# Reshaping a nanobody against a DUF3052 protein

Our target was a DUF3052 domain-containing protein from Actinomycetes.

Target sequence: MAQQRTNPAAELGIEPGHVVQELGYRDDSGQELRDGIESIIGGKLLDEEFRGVPDIILLWHQTGNGDLTTAVLFATGSLADDGRIWLLTPKAGQAGYVDPVDIDDAARTTGLTRRDSIPVGKDWTGTPLAFPGDGEQ

Starting nanobody sequence: QVQLQESGGGLVQAGGSLRLSCAASGITSRKPLMAWYRQTPGKQRERIAIIRNDGRVDYVDSVKGRFTISRDDAKNTMYLQMNSLIPEDTAVYYCNLVAMIGGEIQEFWGRGTQVTVSS

In silico complex, binder last:
């Protein structure tokens, strides 16, 4: 049986039909990931003007571009209860790198759980944040 | 520009009630994220209640069941109904608003209102 290529964006748990909103994207090196996500969901990423309830929020953030905890808090304001934030930050050694301790602090302060970060494309790290399940702290 | 004005604070006996209001002006964003924070001397400011853009609310455990956050979108006003107050609720209470303005996430604070609960 032939192995099928895996779309790297699929590792973000993004599925066809998901409502995906994007916040904080600058015109930089993230376009390949954005194209891959749009290919999976079959449509365009929703921008900051979207007023509904996304399943997934792509939150692009770099040190120096405002307060991380405030940005994460804002993302929780419209996110579906079973949705998730993919926090996208520059890889170590790049301008705007975000220390994982600061990500842990932001998650704790906003009441979100954090799972392991993954590489996303060549320049970015993705960190998933979500509301805790029932009975979790 | 966005401005937030708290009112309704004051001195109240333990077991009593207060209702705080936060009037927002200069808002062009519909249904921003809004929250109540409080701060006691020597401690960090704490978010105690939040109301999301779709009306869903959350509270920290210490106020759950005693405090109720609500919002009147027509008046751009948020409320905090505080019942069964205890001396540990004594703090300066701040209104907080977070909105996307000009492509940037911005945070706004009121100047705070004092709540004092006597034993």
């Amino acid at each position: 049986m032939a192995q099928q290529r895996t779309n790297p964006a699929a590792e973000l748990g993004i599925e066809p039909g998901h409502v995906v909103q994007e916040l904080g994207y600058r015109d930089d090196s993230g376009q390949e990931l954005r194209d891959g996500i749009e290919s999976i969901i079959g449509g365009k990423l929703l921008d900051e003007e979207f007023r509904g309830v996304p399943d997934i929020i792509l939150l692009w953030h770099q040190t120096g571009n405002g307060d991380l905890t405030t940005a994460v808090l804002f993302a929780t304001g419209s996110l579906a209860d079973d949705g998730r934030i993919w926090l996208l930050t520059p890889k170590a050694g790049q301008a705007g790198y975000v220390d994982p301790v600061d990500i842990d602090d932001a998650a704790r302060t906003t009441g979100l759980t954090r799972r392991d970060s993954i590489p996303v494309g060549k320049d970015w790290t993705g960190t998933p944040l979500a509301f805790p399940g029932d009975g979790e702290q | 520009q966005v401005q937030l004005q708290e009112s309704g604070g004051g001195l109240v006996q333990a077991g009593g009630s207060l209702r705080l209001s936060c009037a927002a002006s200069g808002i062009t964003s519909r249904k921003p994220l809004m929250a109540w924070y409080r701060q006691t001397p020597g401690k960090q400011r704490e978010r105690i209640a939040i109301i999301r853009n779709d009306g869903r609310v959350d509270y920290v455990d210490s106020v759950k069941g005693r405090f109720t956050i609500s919002r009147d979108d027509a008046k751009n006003t948020m409320y905090l109904q505080m019942n069964s107050l205890i001396p540990e609720d004594t703090a300066v209470y701040y209104c907080n608003l977070v909105a996307m303005i000009g492509g940037e996430i911005q945070e706004f604070w009121g100047r705070g209102t004092q709540v004092t609960v006597s034993s």

Nothing here was measured; every structure and every outcome is a prediction.

## 1. Arg52Val

In terms of predicted binding, Arg52Val in the binder's CDR2 (numbering runs sequentially along each chain) was a large step backward from the starting design. The arginine had rested against the target's Gly77 and Phe131 and formed a salt bridge with its Asp81. Valine has neither the reach nor the charge for that job, which may explain the loss, but the mutant could not be placed reliably on the target. The starting design remained the parent sequence, the one we built on.

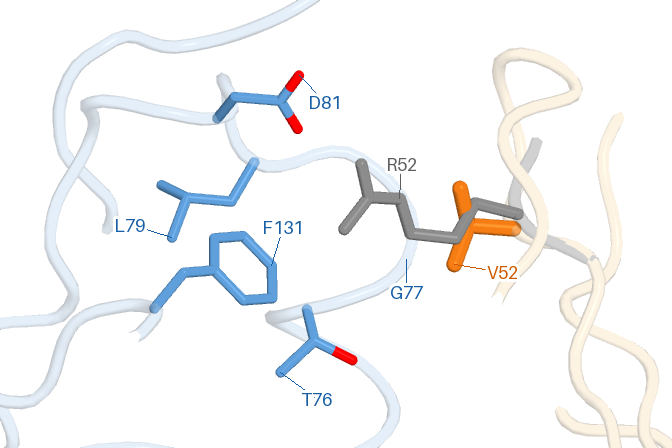
Arg52Val laid onto the earlier pose, with the old side chain in gray, the new one in orange, and target residues including Gly77, Asp81 and Phe131 in blue. Only one of the repeated predictions is pictured each time, with dashes for its possible hydrogen bonds; the discussion ignores those that don't recur across predictions.

## 2. Lys31Asn

With Lys31Asn, in CDR1, predicted binding improved. The lysine had made no lasting contact, and the asparagine only grazed the target's Glu48, Phe50, Arg51 and Phe74, so the contacts told us little. Perhaps it helped to remove a positive charge near the target's Arg51. This mutant became the parent sequence.

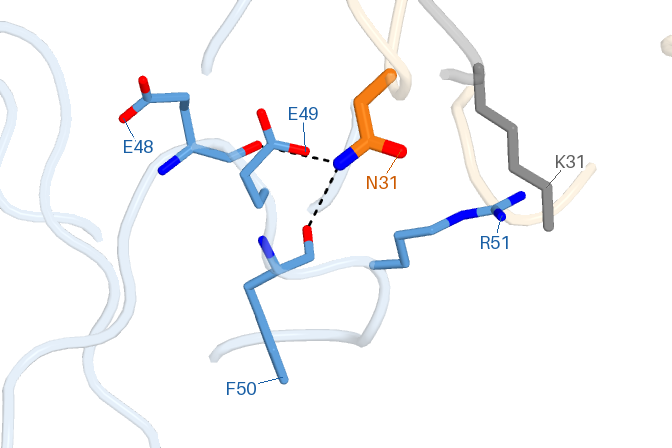
Lys31Asn, with the old binder laid onto the new pose, near target residues Glu48, Glu49, Phe50 and Arg51.

## 3. Arg52Thr

Owing to Arg52Thr, back in CDR2, the modelled complex weakened. In this parent sequence, the arginine's only steady contact was with the target's Gly77, and threonine kept it. Elsewhere, the binder's framework residue Arg47 lost its hydrogen bond to the backbone of target Thr109. New contacts, including a salt bridge from binder Arg30 to target Glu49, apparently did not compensate. The long arginine may have helped seat the whole binder, and it stayed.

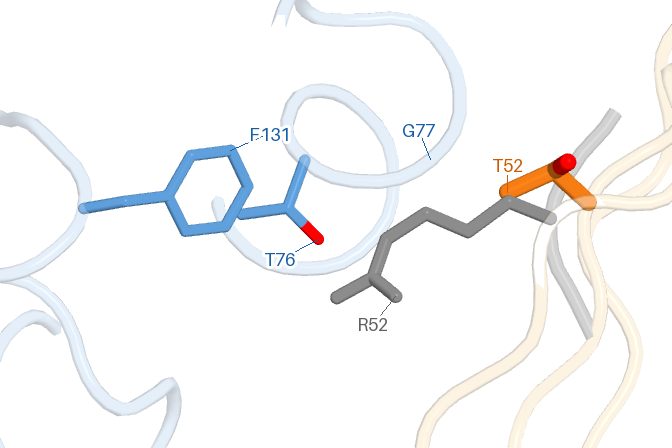
Arg52Thr beside target residues Thr76, Gly77 and Phe131.

## 4. Met100Arg

Next came Met100Arg in CDR3: by prediction, a far poorer binder than the parent sequence. Methionine had nestled against the target's Leu23, Glu48 and Phe74, whereas the mutant found no dependable binding position. You might have expected arginine to pair with that glutamate. But leucine and phenylalanine are hydrophobic, and burying a charge beside them was probably too costly. The substitution was dropped.

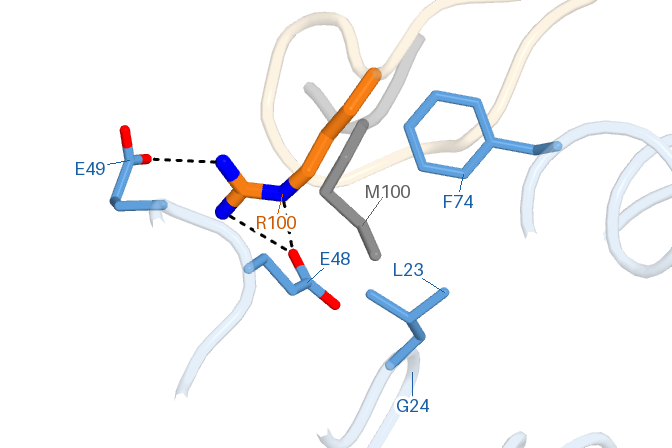
Met100Arg with target residues including Leu23, Glu48 and Phe74.

## 5. Val98Ile

Basically, Val98Ile pushed predicted binding upward. This CDR3 valine had lain against Thr70 and Phe74 on a target helix. Isoleucine kept both contacts and also reached the target's Leu73. It has the same branched, hydrophobic character with one more carbon, so it plausibly filled a small gap without disturbing its neighbors. The substitution joined Lys31Asn in the parent sequence.

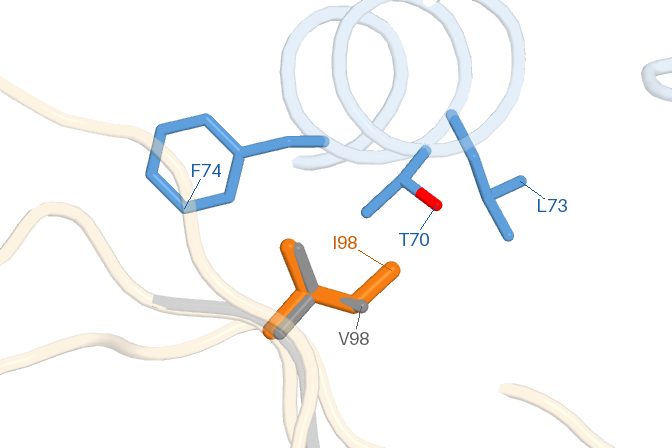
Val98Ile against target residues Thr70, Leu73 and Phe74.

## 6. Ala99Gly

The Ala99Gly mutant was predicted to bind the target about as well as the parent sequence. We had moved just one step along CDR3, yet here alanine and glycine alike merely brushed the target's Phe74. The methyl group seemed to contribute little, and the parent sequence kept its alanine.

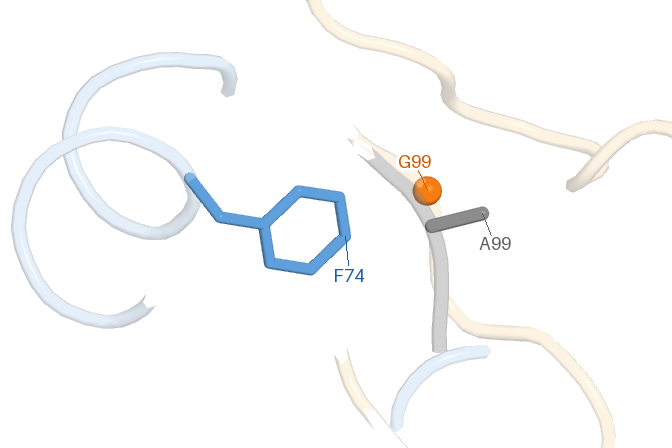
Ala99Gly near target residue Phe74.

## 7. Arg56Phe

In terms of computed binding, Arg56Phe in CDR2 was a step backward from the parent sequence. The arginine had held a target loop through a hydrogen bond to the backbone of Leu79 and a salt bridge with Asp81. Phenylalanine can supply neither, and it found no stable contact of its own. Those losses presumably outweighed new packing between binder Arg30 and target Glu49. The arginine stayed.

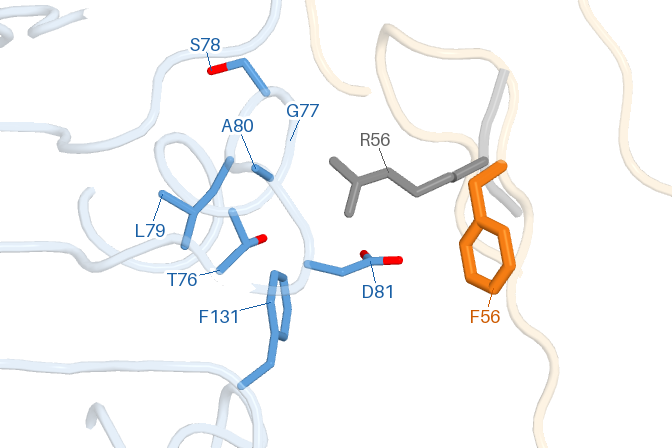
Arg56Phe with target residues including Leu79, Asp81 and Phe131.

## 8. Arg56Tyr

As for Arg56Tyr, predicted binding suffered badly. Tyrosine carries a hydroxyl group, but it too lost the links to the target's Leu79 and Asp81 and settled on nothing else. Contacts appeared elsewhere, including a hydrogen bond from binder Arg52 to that same Leu79 backbone, without rescuing the mutant, which was set aside. Both aromatic substitutions suggested a need for a flexible, positive side chain, though the contacts did not explain why tyrosine cost more.

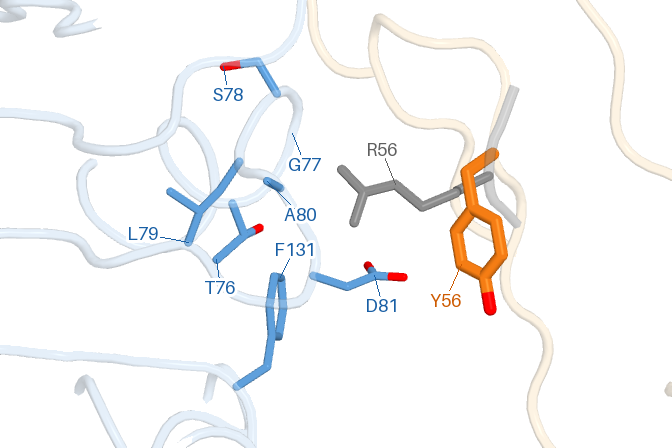
Arg56Tyr alongside target residues Thr76 through Asp81 and Phe131.

## 9. Ile105Trp

With Ile105Trp in CDR3, the predicted complex weakened. Isoleucine had sat against the target's Thr70, Ala71 and Phe74. Tryptophan gave up Thr70 and extended to the target's Leu23 and Leu59, which sounds like a fair trade until you look at its neighbors. Binder Met100 lost its packing with target Leu23 and Phe74, and binder Glu107 lost its packing with target Thr70. The bulky ring probably crowded them, and new hydrogen bonds from CDR1 did not make up the difference. Isoleucine was retained.

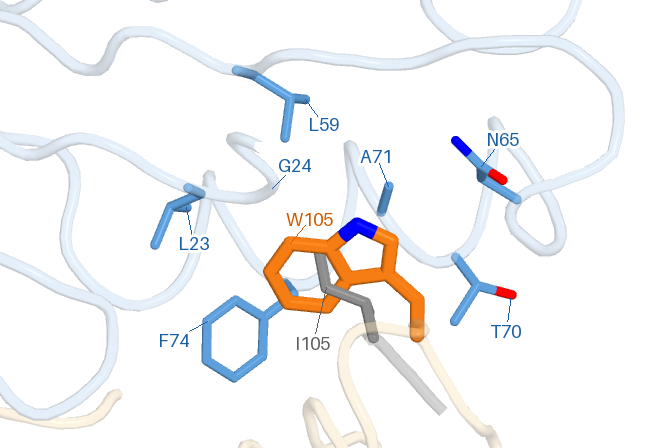
Ile105Trp among target residues including Leu23, Leu59, Thr70, Ala71 and Phe74.

## 10. Gly103Gln

Then Gly103Gln in CDR3: predicted to be on par with the parent sequence. Glycine had no regular partner, and glutamine only skimmed the target's Arg26. A hydrogen bond also appeared between binder Asn31 and target Arg51, to no evident benefit. Position 103 seemed to lie at the fringe of the interface, and the substitution was not carried forward.

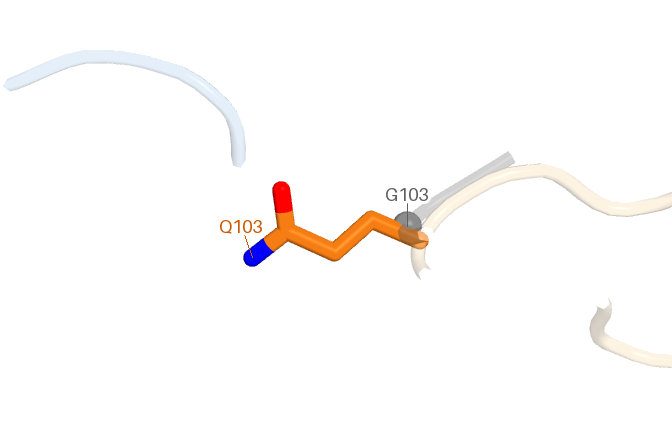
Gly103Gln, with no target residue near enough to be drawn.

## 11. Asp54Thr

Put simply, Asp54Thr in CDR2 pushed modelled binding upward. Aspartate had hardly reached the target's Val53, while threonine settled against both Val53 and Ser78. An uncharged side chain with a methyl group plausibly suited that valine better than a carboxylate did.

The neighbors adjusted too. Binder Arg52 gained a hydrogen bond to target Thr76, and binder Arg56 came to rest on target Phe131 while losing its bond to the Leu79 backbone. The benefit may therefore have been spread across the loop. This mutant became the parent sequence.

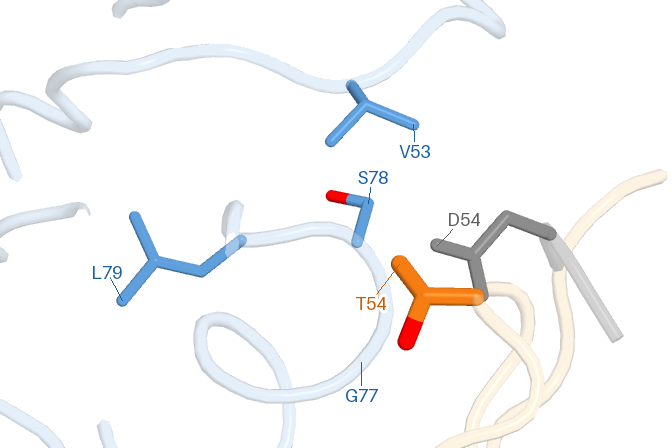
Asp54Thr beside target residues Val53, Gly77, Ser78 and Leu79.

## 12. Arg52Glu

The Arg52Glu mutant was predicted to bind far less avidly than the parent sequence. By now the arginine was hydrogen bonded to the target's Thr76 and lay along Thr76, Gly77 and Phe131. Glutamate kept only the Gly77 contact. Binder Arg47 also let go of target Thr109, and binder Thr54 of target Val53. Reversing the charge may have hurt, but neutral replacements had fared poorly too, pointing to a need for arginine's reach and hydrogen bonding. The parent sequence stood.

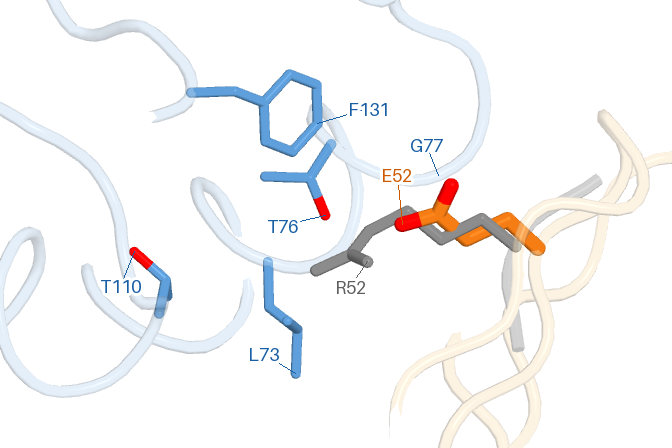
Arg52Glu with target residues including Thr76, Gly77 and Phe131.

## 13. Arg30Ile

In terms of predicted binding, Arg30Ile in CDR1 was neither a gain nor a loss. The arginine had leaned on the target's Arg51, bringing like charges close together. Isoleucine removed that pairing and touched the target's Glu49 as well as Arg51. Why did that not help? The contacts gave no clear answer, although water may have been screening the repulsion. Arg30 remained in the parent sequence.

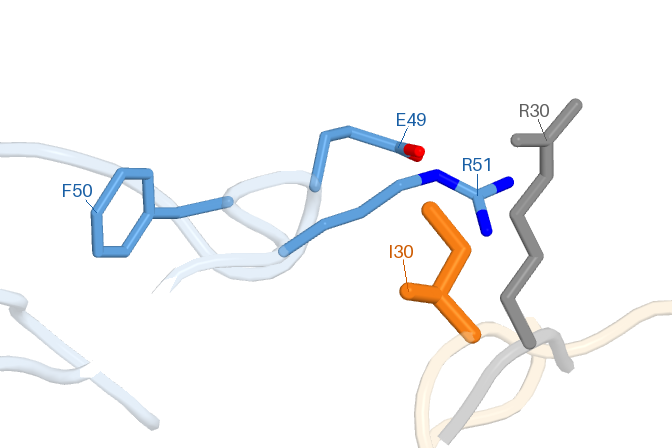
Arg30Ile near target residues Glu49, Phe50 and Arg51.

## 14. Glu107His

When it came to Glu107His in CDR3, computed binding suffered. Glutamate had rested against the target's Thr70, and histidine kept that contact while adding a hydrogen bond to it. However, binder Ile98 lost its own contact with the same threonine. The ring may have gained its bond at the expense of more useful packing next door, and the substitution was left behind.

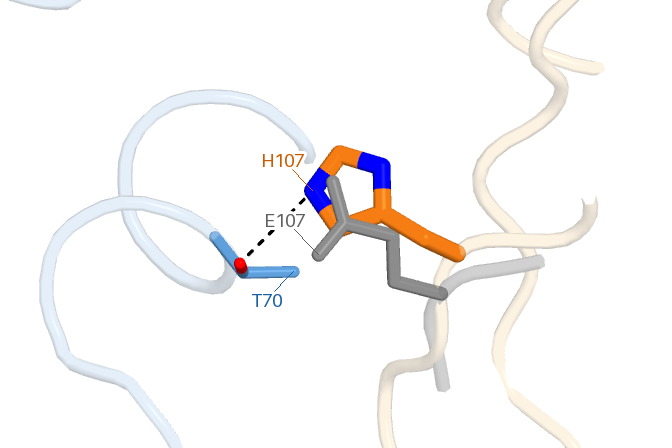
Glu107His beside target residue Thr70.

## 15. Leu33Thr

Owing to Leu33Thr in CDR1, the modelled complex loosened. Leucine had covered Leu73 and Phe74 on the target helix. The shorter, more polar threonine lost both and made only glancing contact with target Gly77. Binder Thr54 gained a backbone hydrogen bond with that glycine, while binder Arg30 lost its packing on target Arg51. Uncovering the hydrophobic patch was the likeliest cause, and leucine stayed.

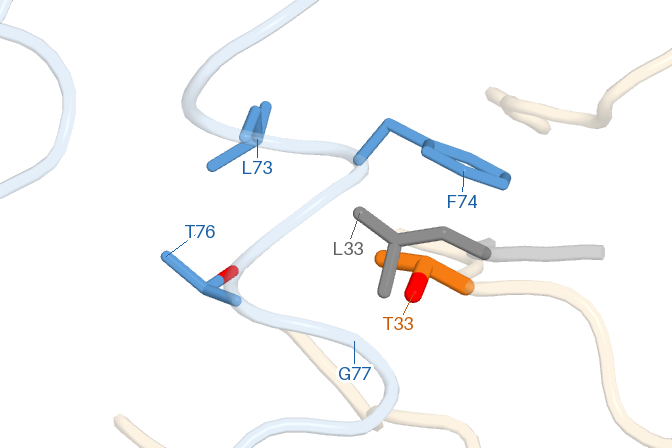
Leu33Thr with target residues Leu73, Phe74, Thr76 and Gly77.

## 16. Arg52Ser

Arg52Ser in CDR2: a much poorer predicted binder than the parent sequence. Serine still touched the target's Gly77 but lost Thr76 and Phe131. The changes spread, as binder Asn53 lost its backbone hydrogen bond with target Gly77, binder Thr54 left target Val53, and binder Leu33 left target Phe74. New bonds from binder Arg56 to the target backbone did not offset this. Again Arg52 appeared to support the surrounding interface, and it was kept.

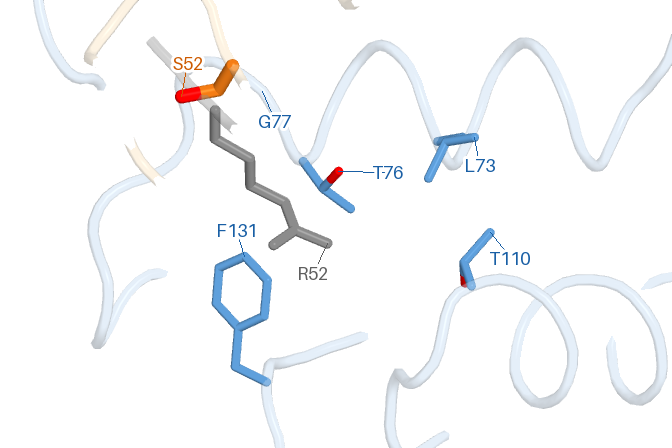
Arg52Ser among target residues including Thr76, Gly77 and Phe131.

## 17. Glu104Asp

Basically, Glu104Asp in CDR3 left predicted binding where it was. Glutamate had only just reached the target's Arg26, whereas aspartate formed a salt bridge with it. Such pairs often earn little at the edge of an interface, where water competes for both charges, and that may have been the case here. The parent sequence was unchanged.

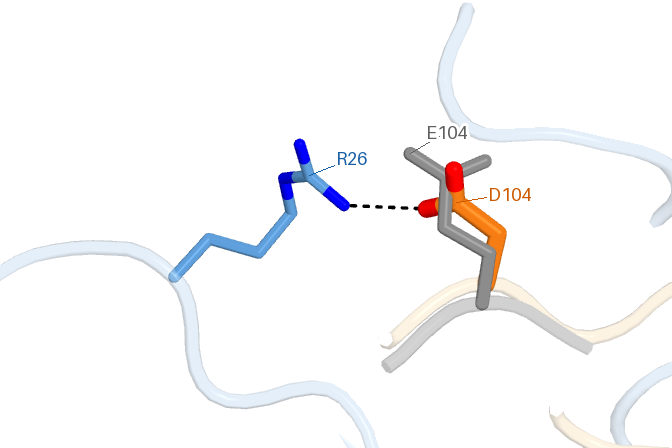
Glu104Asp near target residue Arg26.

## What the predictions favored

The best design carried Lys31Asn, Asp54Thr and Val98Ile. It was predicted to bind far better than the starting nanobody, and its interface was modelled with confidence.

Final nanobody sequence: QVQLQESGGGLVQAGGSLRLSCAASGITSRNPLMAWYRQTPGKQRERIAIIRNTGRVDYVDSVKGRFTISRDDAKNTMYLQMNSLIPEDTAVYYCNLIAMIGGEIQEFWGRGTQVTVSS

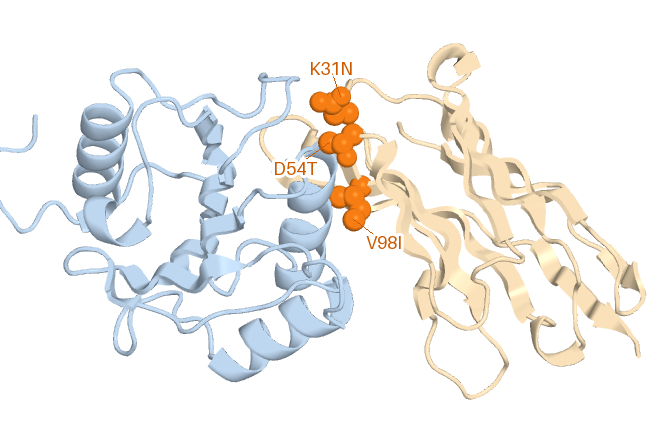
The whole final complex, with the target in pale blue, the binder in pale orange, and side chains that differ from the start as orange spheres.

So what did this target want? First, the predictions favored medium-sized hydrophobic side chains over its helix around Leu73 and Phe74. The binder supplied Leu33, Ile50, Ile98, Met100 and Ile105, with isoleucine preferred to valine at 98. Flanking them, binder Glu107 lay against target Thr70, and binder Arg47 bonded to the backbone of target Thr109.

Second, they favored long, positive side chains in CDR2: Arg52 against the target's Thr76, Gly77 and Phe131, and Arg56 paired with its Asp81. Between them, binder Asn53 made a backbone hydrogen bond to target Gly77. Smallish neutral residues did better than the original charged ones at binder positions 31 and 54.

The substitutions to avoid, by these predictions, were shorter or acidic residues at binder position 52, aromatic rings at 56, a small polar residue at 33, arginine at 100, tryptophan at 105 and histidine at 107. Positions 30, 99, 103 and 104 tolerated the substitutions tried but gained nothing. Above all, the predictions favored modest changes that preserved the neighbors' packing, and an extra contact alone did not guarantee a gain.